The starting design is a 63-residue minibinder that lays two helices and an opening loop against its target, the gamma subunit of sarcosine oxidase from Actinomycetota.

Target sequence: MVDVTEVDDLAVVSVRGERVVDVAFGSSRLDDDVTVAGVRPGEWLVIGPSPAVEAAVGALDLTGFAHAVAITHGRVCIRVTGDTAPRMLEKVCSLDLADHMTPDGAATSASVAKVTCDLVRRDREGERSYLLLADCSYRRYLLDALRDAAAEFGR

Starting binder: GIGYPISKEDFIAYIKRLLLVKESPKKTEEDKEEYFEIARSLAEEYKEVSPEFYKKVIEVIEN

In silico complex, binder last:
Amino acid sequence: MVDVTEVDDLAVVSVRGERVVDVAFGSSRLDDDVTVAGVRPGEWLVIGPSPAVEAAVGALDLTGFAHAVAITHGRVCIRVTGDTAPRMLEKVCSLDLADHMTPDGAATSASVAKVTCDLVRRDREGERSYLLLADCSYRRYLLDALRDAAAEFGR
Amino acid sequence: GIGYPISKEDFIAYIKRLLLVKESPKKTEEDKEEYFEIARSLAEEYKEVSPEFYKKVIEVIEN
Repeated sequence: MVDVTEVDDLAVVSVRGERVVDVAFGSSRLDDDVTVAGVRPGEWLVIGPSPAVEAAVGALDLTGFAHAVAITHGRVCIRVTGDTAPRMLEKVCSLDLADHMTPDGAATSASVAKVTCDLVRRDREGERSYLLLADCSYRRYLLDALRDAAAEFGR
Repeated sequence: GIGYPISKEDFIAYIKRLLLVKESPKKTEEDKEEYFEIARSLAEEYKEVSPEFYKKVIEVIEN
């Protein structure tokens, strides 16, 4: 079974700088319901409920050239969850999603259905779960492509 | 400048991992090129901060 769901209640803030957040590129940290993901060497995404994200960003030291930009409305967020999620995603993504290559908590760039996405793996209740963030202009296309890929794995 | 919270060795390893896509028999040439573009974009994060390391990463990508 695999589930594909647009998550439309997340705030997303991009933080750029050298060492504003102590999370390495390629990894993420979950603090309560806020994910902090190192999506590029000098960029972190702070993702979660709006009040919690505002608090987490407000606690950062943004002196100098570091800065934070809310990008909530520029991204579509899609979550793919299920034990067959890696097999479903390999139909549209060439990234190696095996657990040892893309472990729980991994953050990476990926091409999914020809769309560049930020991918954050955060397992939910023991199931593999992948959050995909892409430019909102791709919302309908990406959802259609993912649901088409998911069709053979359930429902 | 101190640089980012990933070591240069770990970043190179990450880039090499992304490029392993071209060794998979299941992947098309177009899929492989997309990951080369991603790798180049990630390398650009170093172009101003560490131009020498940027050149090393580009050599890894192009080789």

The loop lies by the target's Glu18 and Arg19, the first helix covers its Phe25, and the second runs from its Ser94 and Lys114 across the Ser109 to Ser111 strand to Pro41 and Arg16. All structures and binding effects here come from computation, not measurement.

Would glutamine in place of the binder's Tyr35 change predicted binding? No, essentially not. Tyrosine hydrogen-bonds to the backbone of the target's Leu95 and Ser111 and rests against Ala110. In a shifted pose, glutamine bonds to the target's Ser94 and Ser109 backbone instead, still touching Leu95. The trade looks even, and the starting design remains the running best.

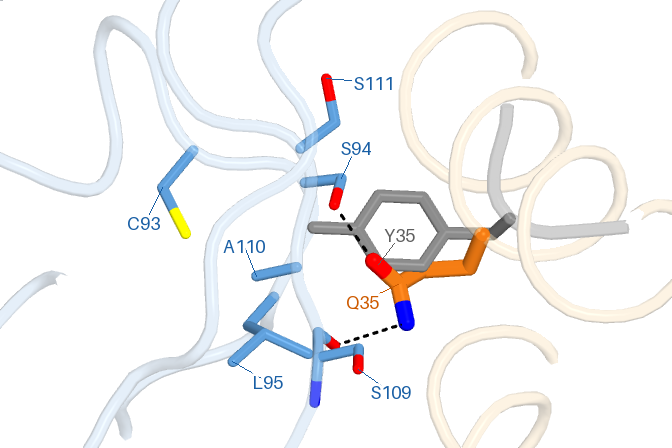
Glutamine in place of Tyr35 near the target's Ser94, Leu95 and Ser111, with the old side chain gray, the new one orange and target residues blue. Dashes in these pictures mark polar contacts in a single prediction; a bond that most other predictions lack is treated as absent in the text.

Is a binder with valine in place of Phe11 and tyrosine in place of Lys27 expected to bind worse? Yes, far worse. Phe11 had covered the target's Phe25 and Pro41, and Lys27 had touched its Ser94. The variant has no reliable placement, and either the lost ring or the lost charge could be responsible.

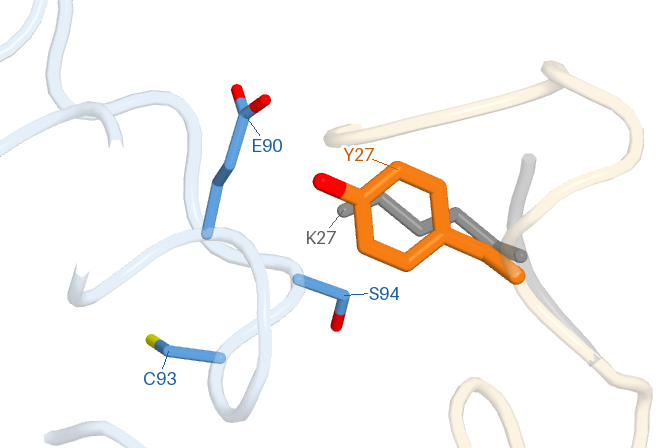
Tyrosine in place of Lys27, with the target's Glu90, Cys93 and Ser94.

With phenylalanine in place of its Tyr46, is the binder predicted to hold more tightly than the running best? No, more weakly. Both rings sit against the target's Pro41, though elsewhere the binder's Gly3 loses a backbone hydrogen bond to the target's Arg19. Only a hydroxyl has been removed, and the local contacts do not explain why it matters.

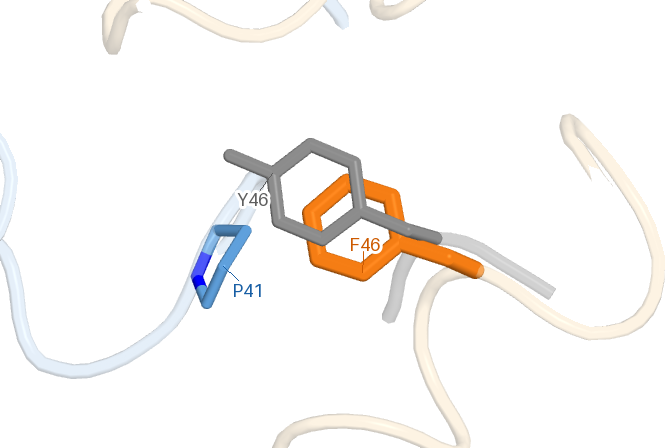
Phenylalanine in place of Tyr46, beside the target's Pro41.

Would leucine in place of the binder's Ile38 alter modelled binding? Yes, it becomes much weaker. Isoleucine fits against the target's Ser109 and Ala110, whereas the leucine variant finds no dependable pose. The two are equally large and similarly greasy, so this strand probably favors isoleucine's shape, which branches closer to the backbone.

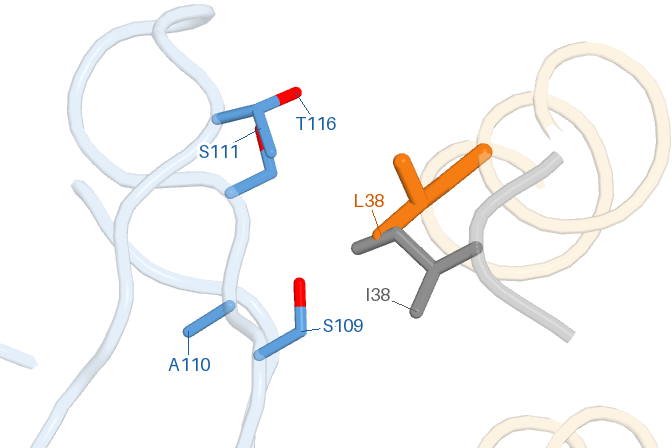
Leucine in place of Ile38, facing the target's Ser109, Ala110 and Thr116.

Is methionine in place of the binder's Leu42 going to hurt predicted binding? Yes, badly. Leucine nestles against the target's Phe25 and Arg40, and with methionine the complex cannot be modelled with confidence. A longer, floppier chain may fill that space less well than a compact, branched one.

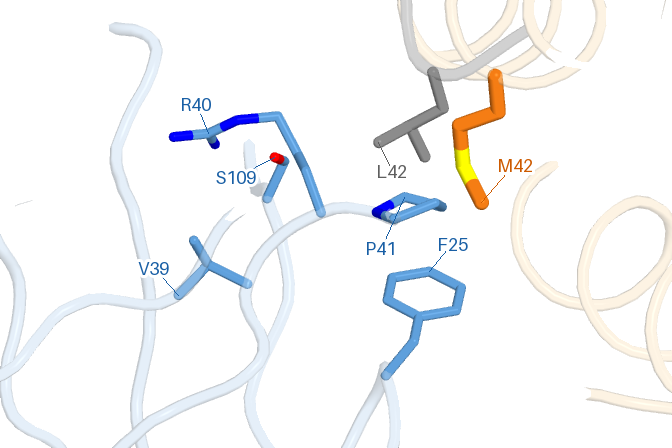
Methionine in place of Leu42, near the target's Phe25, Arg40 and Pro41.

Do phenylalanine in place of Leu18 and leucine in place of Tyr35 give the binder a tighter computed grip? Yes, far tighter, and this pair enters the running best. Leu18 only grazed the target's Leu95 and Ser109, and Phe18 makes no lasting target contact. Leu35 gives up tyrosine's hydrogen bonds and leans on the target's Ser94 and Leu95.

The pose moves too, bringing the binder's Tyr4 onto the target's Arg16 and its Ile6 onto the target's Pro41. Reseating may account for the gain, but this step alone cannot credit either mutation.

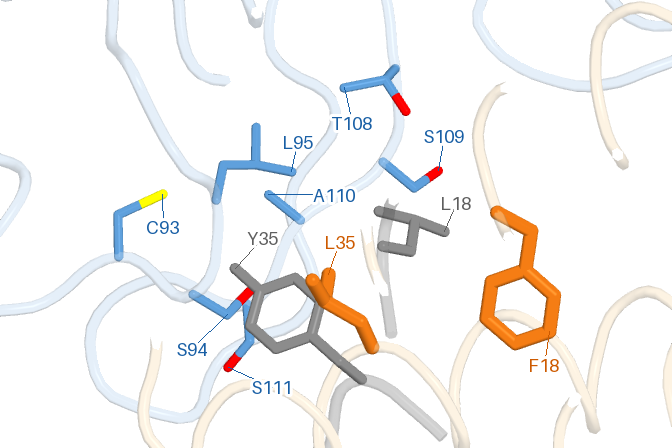
Leucine in place of Tyr35 and phenylalanine in place of Leu18, with the target's Ser94, Leu95 and Thr108 to Ser111.

Would glutamine in place of the binder's Leu35 make a predicted difference? Yes, binding is stronger, and the mutation is kept. Glutamine preserves leucine's contact with the target's Ser94 and Leu95 and adds a hydrogen bond to Ser94, suggesting that an amide suits this partly polar spot.

This design differs from the first step's variant, which only matched the start, by Phe18 alone. That points to a real contribution from phenylalanine, perhaps through the binder's internal packing.

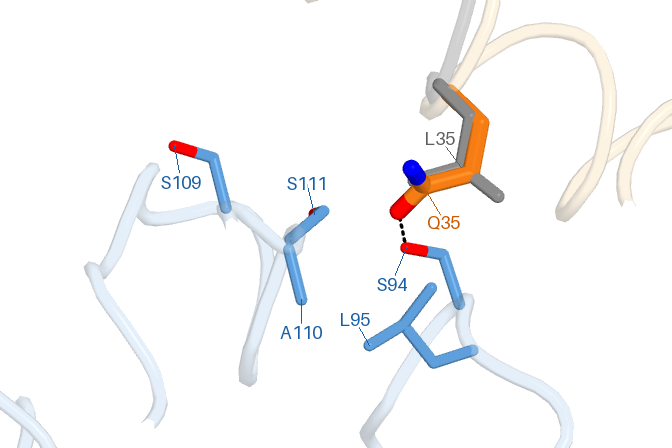
Glutamine in place of Leu35, beside the target's Ser94 and Leu95.

Is the binder expected to do worse with arginine in place of its Tyr4? No, about equally well. Tyrosine lies against the target's Arg16, Gly17, Phe65 and His67, while arginine loses that packing and puts a positive charge near Arg16. The contacts would suggest a penalty and leave the tie unexplained. Tyrosine stays.

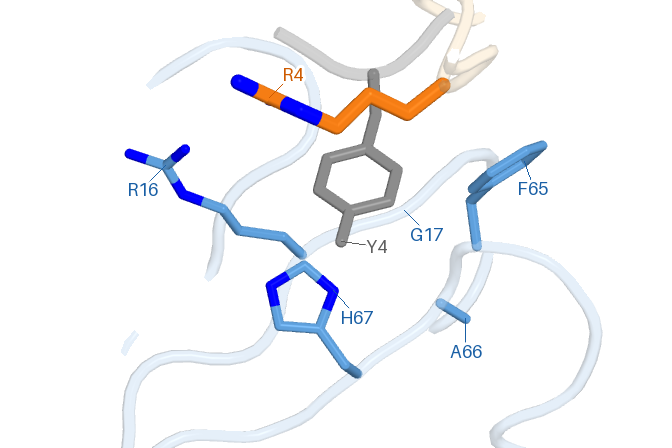
Arginine in place of Tyr4, near the target's Arg16, Phe65 and His67.

Does aspartate in place of the binder's Glu45 tighten modelled binding? No, it weakens it greatly. Glutamate forms a salt bridge with the target's Arg16, and aspartate, one carbon shorter, apparently cannot reach. The pose shifts, and the binder's Tyr4 comes away from the target's Arg16, Gly17 and Phe65.

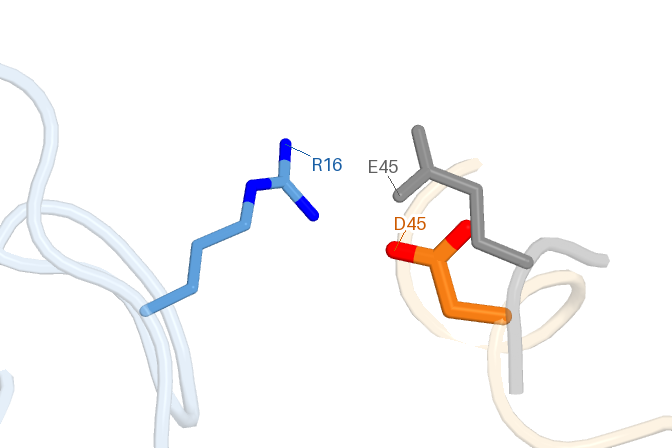
Aspartate in place of Glu45, with the target's Arg16.

Would asparagine in place of the binder's Gly3 affect computed binding? Yes, it strengthens it, giving a new running best. Glycine has no stable contact, whereas asparagine rests on the target's Phe65. Next door, the binder's Tyr4 leaves the target's His67, picks up Glu18 and Gly42, and hydrogen-bonds to the Gly42 backbone. A better-seated loop seems to outweigh some lost packing on the target's Phe25.

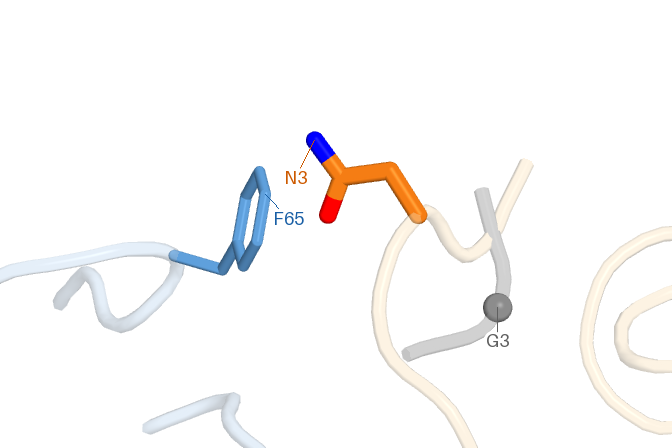
Asparagine in place of Gly3 by the target's Phe65, with the old binder overlaid on the new pose.

Is lysine in place of the binder's Pro5 predicted to be worse? No, about the same, and proline stays. Proline sits against the target's Glu18, which lysine merely brushes. Despite the opposite charges, no salt bridge appears, a reminder that a nearby partner does not guarantee one.

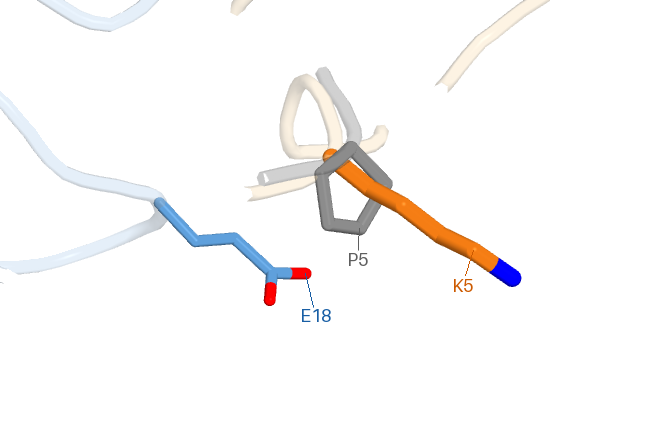
Lysine in place of Pro5, beside the target's Glu18.

With leucine in place of its Arg17, does the binder have a stronger predicted hold? No, it is essentially unchanged. Both side chains lie against the target's Phe25, so a stretch of hydrocarbon may be all that is needed here. New contacts elsewhere, including a hydrogen bond from the binder's Ser24 to the target's Asp96, bring no clear gain, and arginine remains.

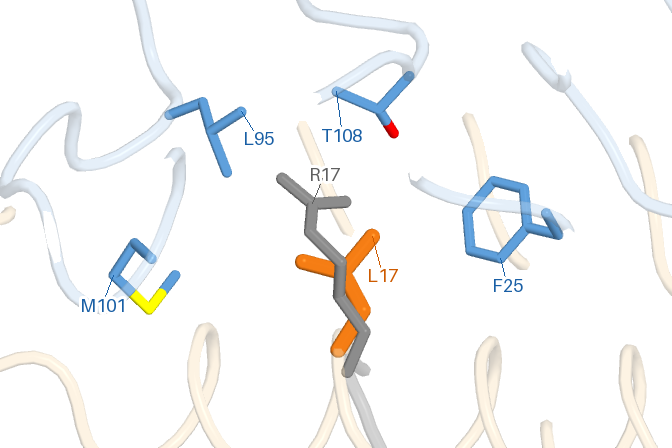
Leucine in place of Arg17, near the target's Phe25, Met101 and Thr108.

Would serine in place of the binder's Gly1 register in modelled binding? No, hardly at all. Neither residue stays in touch with the target, as might be expected at the free end of a chain. The running best keeps glycine.

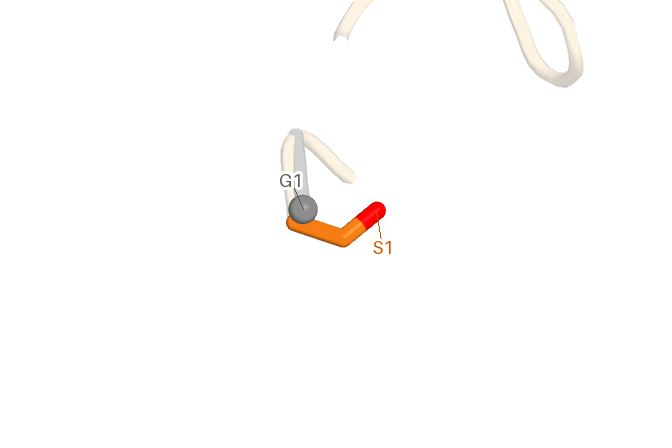
Serine in place of Gly1, with no target residue near enough to draw.

Is aspartate in place of the binder's Glu30 expected to weaken binding? No, the two do about equally well, and glutamate stays. The shorter side chain loses the salt bridge to the target's Lys114 and finds no other partner. Unlike the result at binder position 45, this suggests a bridge that contributes little.

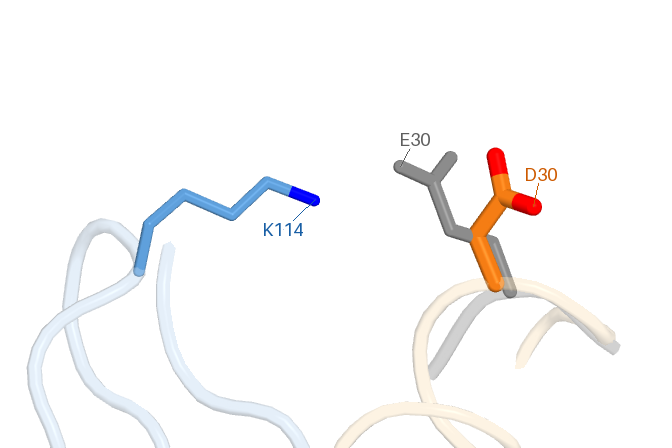
Aspartate in place of Glu30, with the target's Lys114.

Does threonine in place of the binder's Tyr4 make for tighter computed binding? No, it is weaker. Tyrosine now spans the target's Arg16, Gly17, Glu18, Gly42 and Phe65, while threonine reaches only Phe65 and loses the hydrogen bond to Gly42. Since arginine was tolerated, albeit before Asn3 arrived, size may matter more here than the ring itself.

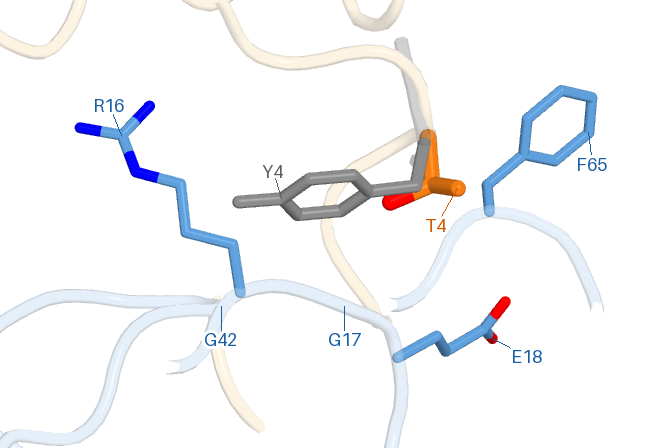
Threonine in place of Tyr4, among the target's Arg16, Glu18, Gly42 and Phe65.

Would glutamate in place of the binder's Lys27 change predicted binding? Yes, it becomes far weaker. Lysine hydrogen-bonds to the backbone of the target's Cys93 and lies along Ser94, Leu95 and Asp96. Glutamate scarcely reaches Ser94, and the binder's Lys26 loses its salt bridge to the target's Asp96. An acid cannot replace lysine as a hydrogen-bond donor, and this acidic patch probably repels it.

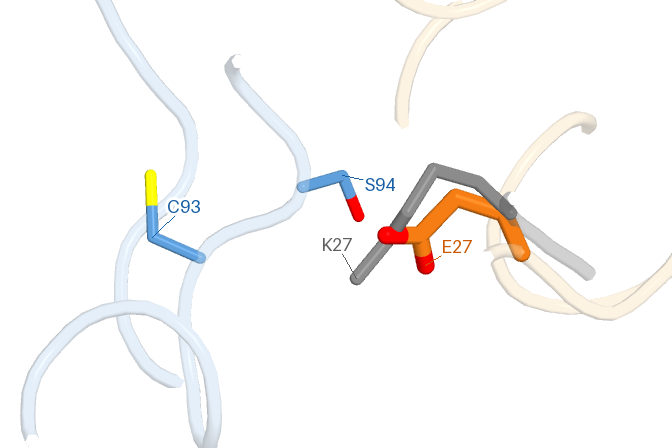
Glutamate in place of Lys27 by the target's Cys93 and Ser94, with the old binder overlaid on the new pose.

The best design overall carries asparagine in place of Gly3, phenylalanine in place of Leu18 and glutamine in place of Tyr35. It has a confidently modelled interface and is predicted to bind far better than the start.

Final binder: GINYPISKEDFIAYIKRFLLVKESPKKTEEDKEEQFEIARSLAEEYKEVSPEFYKKVIEVIEN

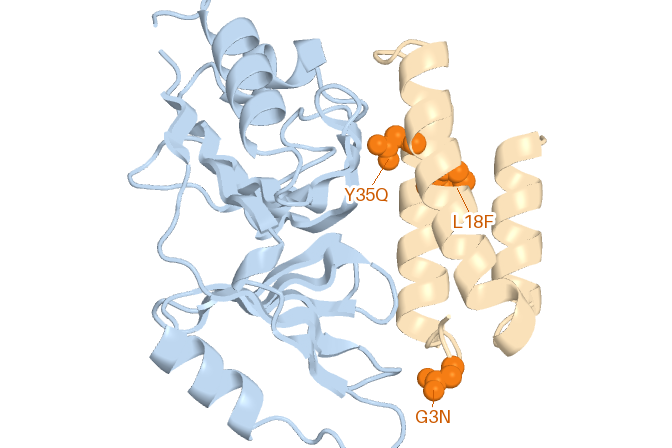
The final complex, with the target pale blue, the binder pale orange and the side chains that differ from the start as orange spheres.

Against this target, the predictions favor a closely fitted hydrophobic middle: the binder's Ile38 on the target's Ser109 and Ala110, and its Leu42 and Tyr46 by the target's Pro41. Tyr46 does better with its hydroxyl and, in the final model, hydrogen-bonds to that proline's backbone. Phe18 appears to help indirectly.

At one end, the target's Cys93 to Asp96 loop favors a positive Lys27 and a hydrogen-bonding Gln35 from the binder. At the other, its Arg16, Gly42 and Phe65 favor Asn3 and a large residue at binder position 4. The binder also does best with glutamate at 45, although that salt bridge is not among the final model's contacts.

Binder positions 1, 5, 17 and 30 tolerate the substitutions tried. The predictions argue against an acid at 27, a small side chain at 4, a shortened one at 45, and assuming that a similar-looking residue will do at 38, 42 or 46.